The starting design is an antibody Fv set against a Ner winged helix-turn-helix DNA-binding domain-containing protein from Azospirillum, possibly just one domain of it. Its heavy chain (HC) lies along a target helix, and its light chain (LC) covers the near end of that helix and an adjoining loop. Numbering is sequential along each chain, not by an antibody scheme.

Target: MAKPVVPLDPADRRDWVISALRRKGSSMRQIAFQIGVCPQAVAQALHLPSARIEAALAEKLELAVQDLFPERYRADGTRLCRTRLPDRKAA

Starting design: VH: EVKLVESGGGLVQPGGSLRLACATSGFTFKDSRMSWVRQPPGKALEWLGFILGKLGRYTTEYSASVKGRFTISRDNSQSSLYLQMNTLRAEDSATYYCARGDLSEDDLFEYWGQGTLVTVSA VL: DIVMTQSPSSLAVSAGEKVTMNCKSSQSLLESVYGDNYLAWYQQKPGQSPKLLIYWASTRASGVPDRFTGSGSGTDFALTISSVQAEDLAVYYCKQHFLLSTFGGGTKLEIK

HC R33 and D107 meet target F33, while HC L52 and L55 lie against target I35. LC Y34, D36, Y38 and W56 surround target R29, and LC E31 and V33 reach target P39 and Q40. Every structure and every effect on binding described here comes from computation, not experiment. The starting design serves as the current lead until a variant surpasses it.

The first variant pairs HC L55V with HC G56A in CDR-H2. The leucine rests against target Q34, I35, A56 and E59, and the glycine forms a backbone-to-backbone hydrogen bond with Q34. Of the two designs, the current lead is by far the better predicted binder. The variant cannot be placed reliably on the target. Valine may lack the reach, or a methyl may crowd the backbone bond.

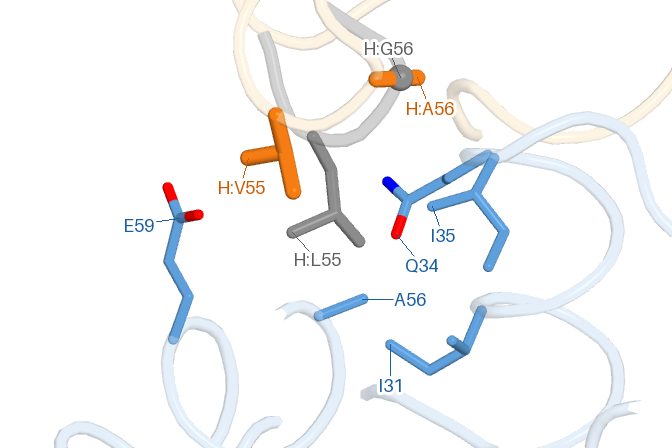
HC L55V and G56A, laid onto the earlier pose near target I31, Q34, I35, A56 and E59, with old side chains gray, new ones orange and target residues blue. Here and below, any dashes link polar atoms that lie close in one sampled model; the text goes by what most predictions agree on, which may be fewer bonds.

HC L55I comes with HC E105G, replacing the same leucine and a CDR-H3 glutamate that hydrogen-bonds to target S27 and touches R29 and Q30. Predicted binding, given these edits, drops sharply, and no dependable pose emerges. Isoleucine, like valine, branches close to the backbone and may fit poorly, but glycine could also loosen CDR-H3.

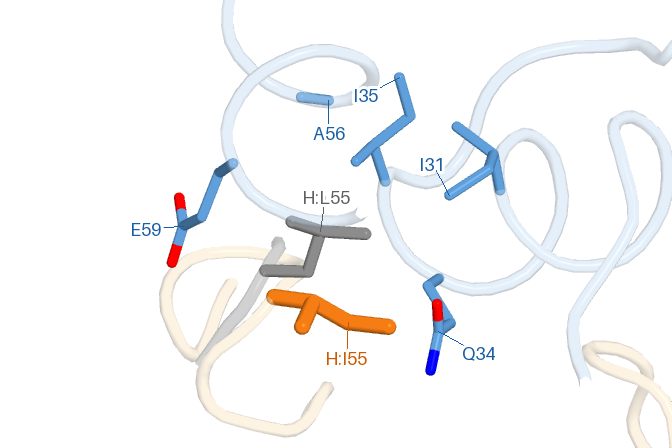
HC L55I, laid onto the earlier pose near target Q34, I35, A56 and E59.

HC G56F and HC E105I put hydrophobic side chains in place of the glycine bonded to target Q34 and the glutamate bonded to S27. With this pair, predicted binding weakens greatly. The pose is again uncertain. A phenyl ring may not fit where backbones meet, though neither edit is isolated.

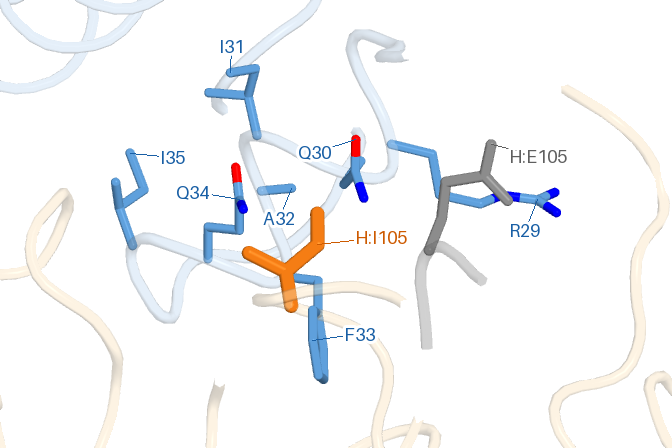
HC E105I, laid onto the earlier pose beside target R29, Q30 and F33.

LC L100T changes a CDR-L3 leucine that has no lasting contact with the target. Here the edit raises predicted binding, and the variant becomes the current lead. The threonine only grazes target A91, too little to explain the gain. A smaller, polar residue may simply suit the edge of the interface.

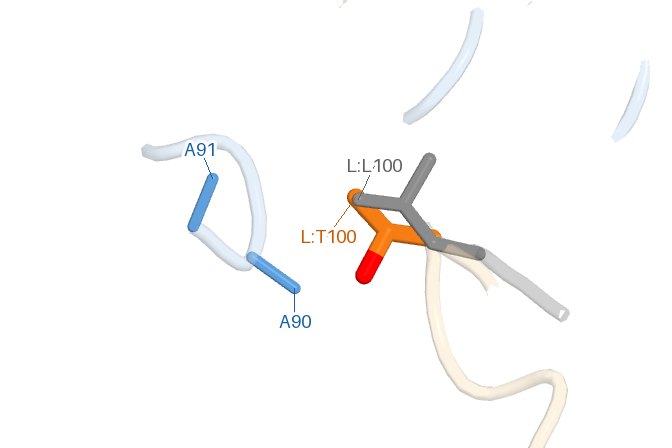
LC L100T near target A90 and A91.

HC E105K reverses the charge beside target S27, R29 and Q30, while LC V33Q replaces a CDR-L1 valine lying against P39 and Q40. Between the current lead and this variant, the better predicted binder is the variant, so both edits are carried forward. The glutamine keeps the valine's partners, the lysine settles on none, and HC L55 gains target I31. The glutamate's contacts are evidently dispensable in this setting, but the credit cannot be divided.

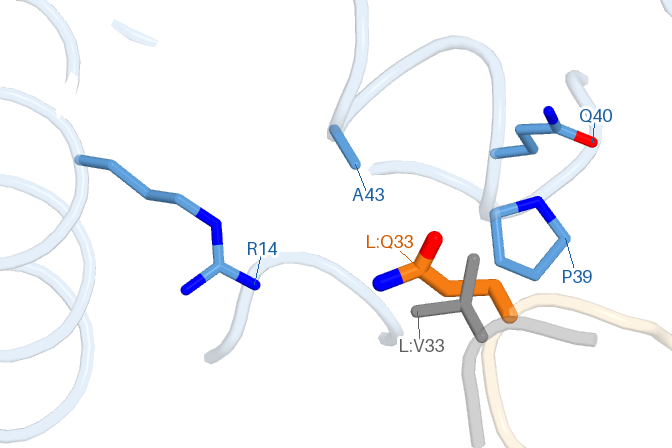
LC V33Q beside target P39, Q40 and A43.

LC E31N shortens and neutralizes a CDR-L1 residue that touches target P39. Given this edit, predicted binding drops. The asparagine hydrogen-bonds to target Q40 and LC Y38 gains P39, but LC S32 loses its own bond to Q40, LC Q33 leaves P39, and LC W56 leaves target R29. The new bond seems to replace an old one while packing suffers nearby.

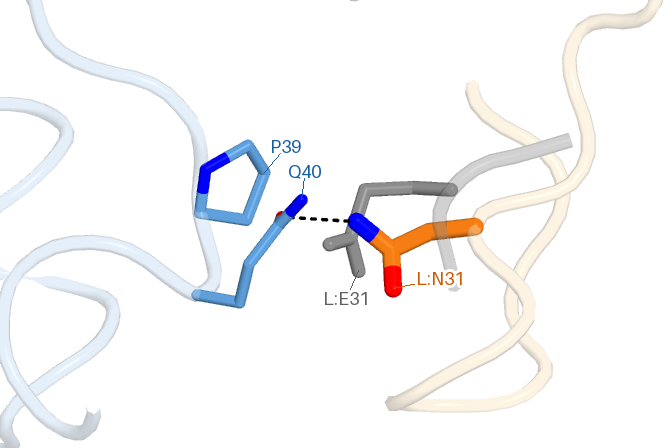
LC E31N beside target P39 and Q40.

LC E31N, at the same P39 contact, is next combined with HC K30S, at a CDR-H1 lysine with no stable target partner. With both edits, predicted binding weakens greatly. The previous rearrangement recurs, and LC Y34 and L99 additionally reach target Q40 and K89, respectively. The serine finds no partner. The deeper loss points to HC K30S, though the contacts do not explain it.

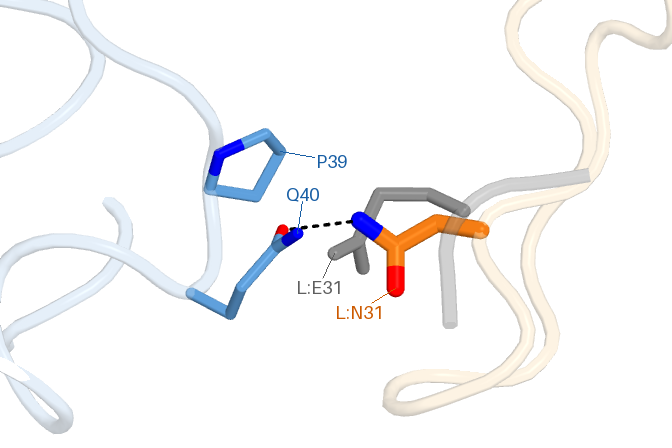
LC E31N, in the variant with HC K30S, beside target P39 and Q40.

HC L55D and HC G56R bring charges into CDR-H2. In the current lead the leucine lies among target I31, Q34, I35, A56 and E59, and the glycine brushes Q34, I35 and R52. Here the edits lower predicted binding steeply and leave no trustworthy pose. A carboxylate probably suits neither the hydrophobic patch nor nearby E59, and the arginine may be crowded or repelled by R52.

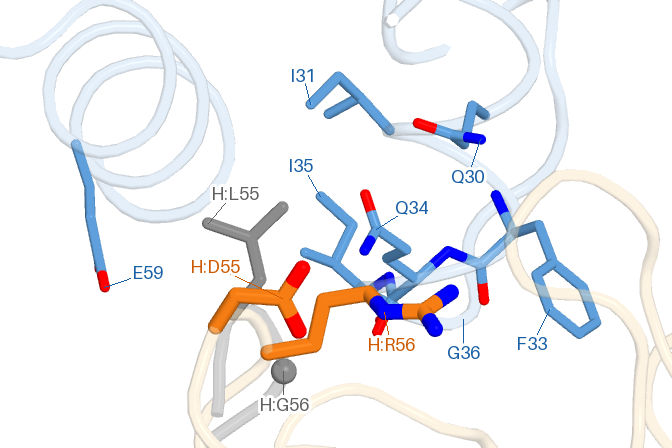
HC L55D and G56R, laid onto the earlier pose near target I31, Q34, I35 and E59.

LC S32D replaces the CDR-L1 serine that hydrogen-bonds to target Q40. Neither design is clearly the better predicted binder, and the current lead stays. The aspartate keeps no regular contact, which suggests that the serine's bond is worth little, as is common where water competes.

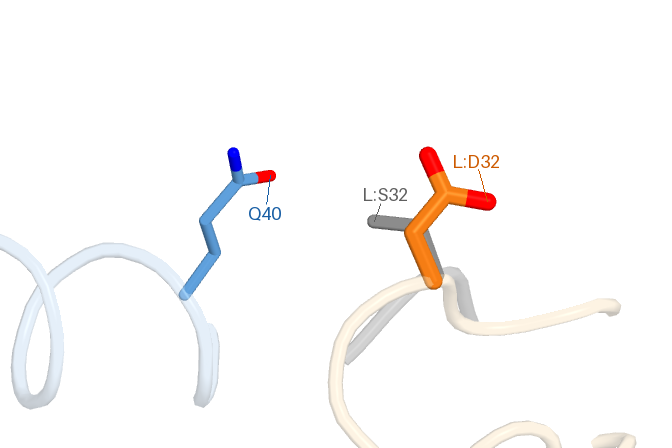
LC S32D near target Q40.

LC E31N and LC Q33F together change the glutamate on target P39 and the glutamine on P39 and Q40. Predicted binding, given this pair, rises, and the variant becomes the current lead. The asparagine bonds to Q40, and the phenylalanine spans Q40 and A43. LC Y34, Y38 and F98 gain target Q40, P39 and A90, respectively. Lost are the LC S32 bond, the LC W56 contact with R29, and a backbone hydrogen bond between HC L103 and target Q30. Since E31N alone is unfavorable, the ring likely drives the gain by covering more of the helix that holds Q40 and A43.

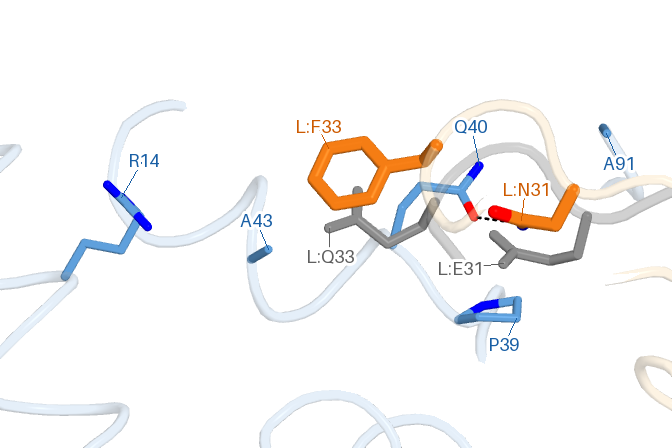
LC Q33F and E31N near target P39, Q40 and A43.

HC D107E lengthens a CDR-H3 aspartate lying against target F33, and LC H97Q replaces a CDR-L3 histidine without a steady partner. With these edits, predicted binding weakens. The glutamate still meets F33, and the glutamine stays unengaged. HC D106 gains a salt bridge to target R29, while LC L99 loses target C38. The longer acid may shift the neighboring loops, although this variant alone cannot show that.

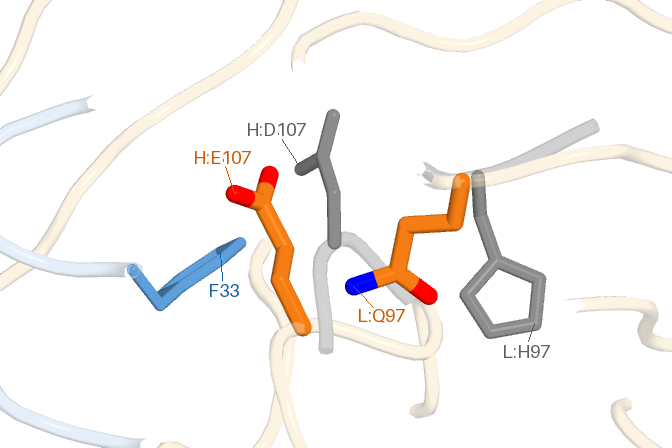
HC D107E and LC H97Q near target F33.

HC K105E and LC F33V restore two starting residues, replacing the unengaged lysine and the ring on target Q40 and A43. Here the edits lower predicted binding by a wide margin. The valine touches only Q40. The glutamate regains S27, R29 and Q30 and even forms a salt bridge with R29, so attractive-looking contacts do not guarantee a better prediction.

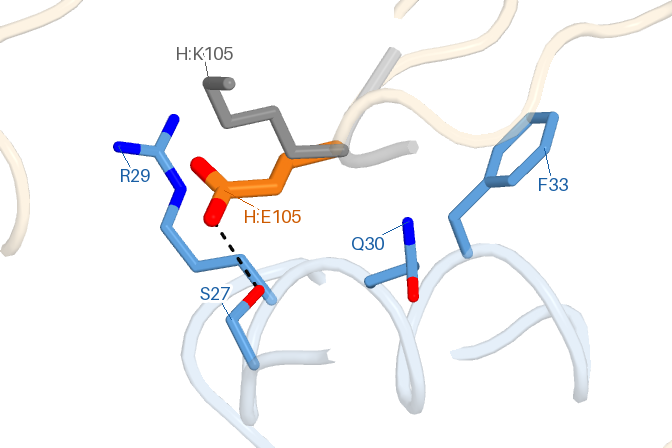
HC K105E near target S27, R29, Q30 and F33.

LC H97Q is then made alone, at the histidine with no regular target contact. Of the current lead and this variant, neither is predicted to bind appreciably better, and the edit is not kept. The glutamine skims target F33. HC D106 gains R29 and F33, HC L103 gains Q30, and HC R33 loses its packing against F33. These exchanges appear to cancel, which implicates HC D107E in the earlier paired loss.

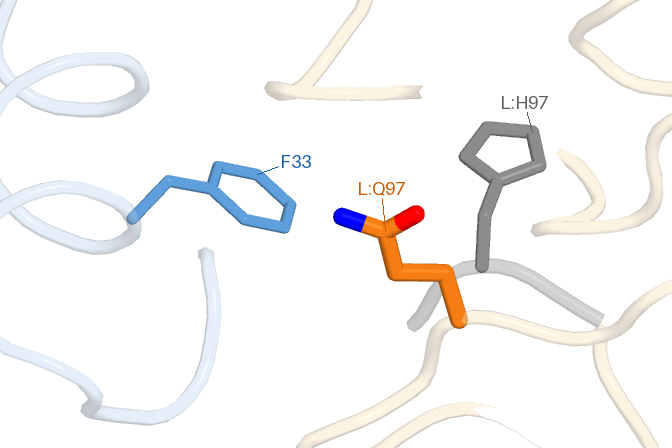
LC H97Q near target F33.

HC G56L accompanies LC Y34H. The glycine makes its backbone bond to target Q34, and the CDR-L1 tyrosine lies across R29, P39 and Q40. Given these edits, predicted binding drops sharply, with no credible pose. Every variant that puts a side chain at HC 56 has lost its pose, consistent with tight space there, but the smaller, more polar histidine could also be responsible.

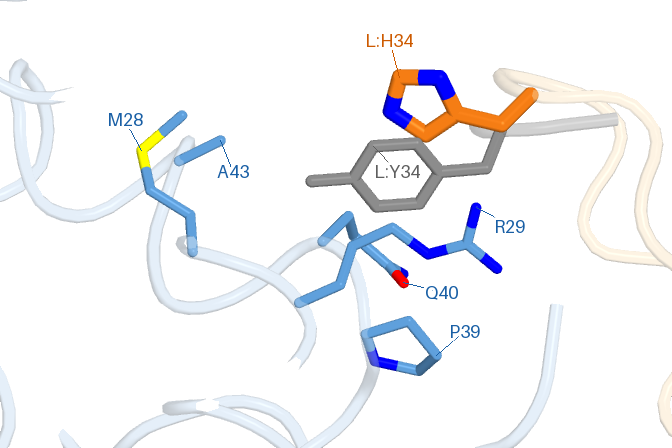
LC Y34H, laid onto the earlier pose near target R29, P39 and Q40.

LC F33V by itself removes the ring from target Q40 and A43. With this edit, predicted binding weakens. The valine keeps Q40 but misses A43, LC L99 loses target C38, and HC L103 recovers its backbone bond to Q30. The ring's reach therefore appears to matter. The loss is smaller than when HC K105E is included, suggesting that lysine is preferable to glutamate at HC 105 for reasons the contacts do not reveal.

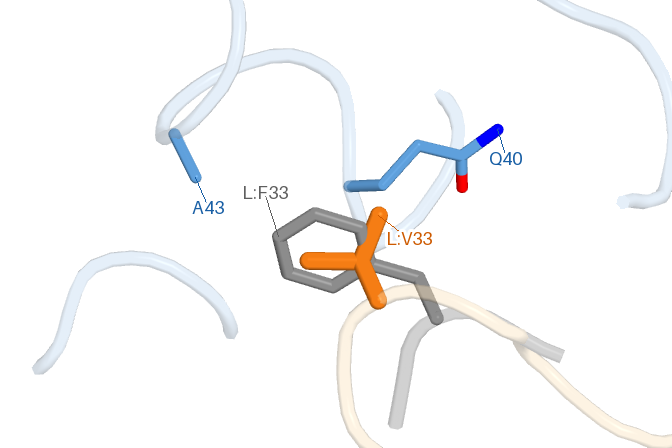
LC F33V beside target Q40 and A43.

HC L55Y enlarges the leucine seated among target I31, Q34, I35, A56 and E59, while HC R57D reverses the charge of a neighbor that now forms a salt bridge with E59. Here the pair lowers predicted binding severely, and the pose is unresolved. Tyrosine may overfill the site, and aspartate would be expected to repel E59.

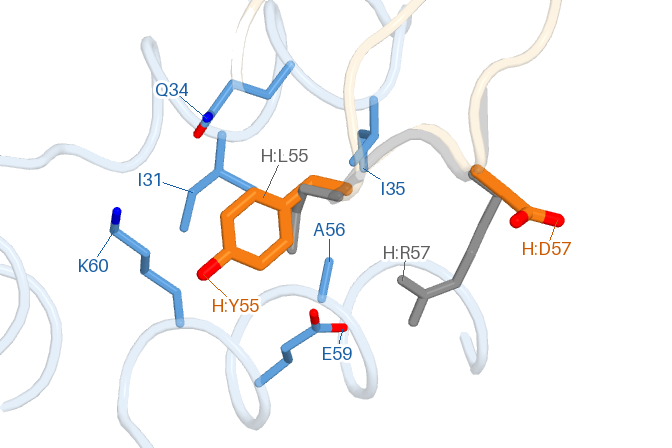
HC L55Y and R57D, laid onto the earlier pose near target I35, A56, E59 and K60.

HC R33N shortens the CDR-H1 arginine that lies against target F33 and hydrogen-bonds to its backbone. It comes with HC G101E, at a CDR-H3 glycine with no lasting target contact. Of the two designs, the current lead is the far better predicted binder, and the variant's placement is unreliable. Asparagine may fall short of F33, or glutamate may distort the base of CDR-H3.

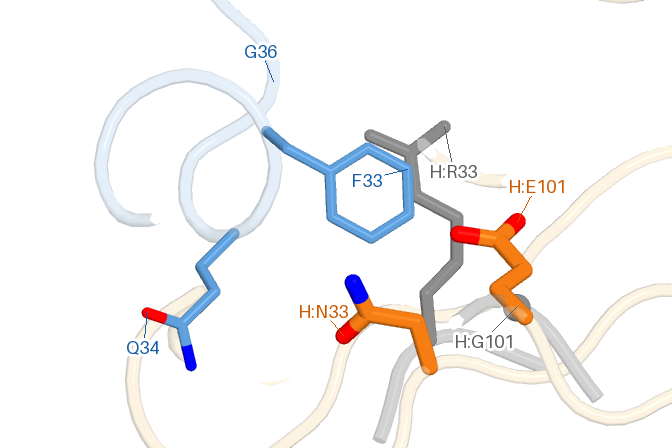
HC R33N and G101E, laid onto the earlier pose near target F33, Q34 and G36.

The best design overall is the lead established by LC E31N with Q33F. It differs from the start by HC E105K and LC E31N, V33F and L100T. It is predicted to bind far better than the starting design, with moderate confidence in the modelled interface.

Final design: VH: EVKLVESGGGLVQPGGSLRLACATSGFTFKDSRMSWVRQPPGKALEWLGFILGKLGRYTTEYSASVKGRFTISRDNSQSSLYLQMNTLRAEDSATYYCARGDLSKDDLFEYWGQGTLVTVSA VL: DIVMTQSPSSLAVSAGEKVTMNCKSSQSLLNSFYGDNYLAWYQQKPGQSPKLLIYWASTRASGVPDRFTGSGSGTDFALTISSVQAEDLAVYYCKQHFLTSTFGGGTKLEIK

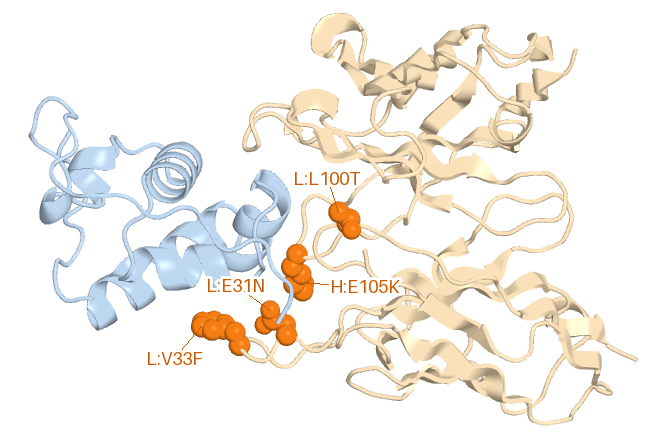
The whole final complex, with the target pale blue, the binder pale orange and side chains that differ from the start as orange spheres.

The predictions favor a binder that holds the target helix from R29 to I35 and extends over P39, Q40 and A43. On the HC, that means a long arginine at 33 and a short aspartate at 107 against target F33, leucine at 55 on the patch around I35, glycine at 56 beside the Q34 backbone, and arginine at 57 facing E59. Edits at these positions all came in pairs, so their individual importance is inferred. Lysine is favored at HC 30 and 105 despite making no lasting contact.

On the LC, the predictions favor an aromatic ring at 33 reaching target A43, with asparagine at 31 supported only alongside that ring. Y34, D36 and Y38 enclose target R29, F98 and L99 cover the loop around C38 and the target's tail, and threonine is preferred to leucine at 100. The changes to avoid are adding a side chain at HC 56, reshaping or charging HC 55, shrinking the LC 33 ring to valine, and choosing a residue solely because it offers another hydrogen bond or salt bridge.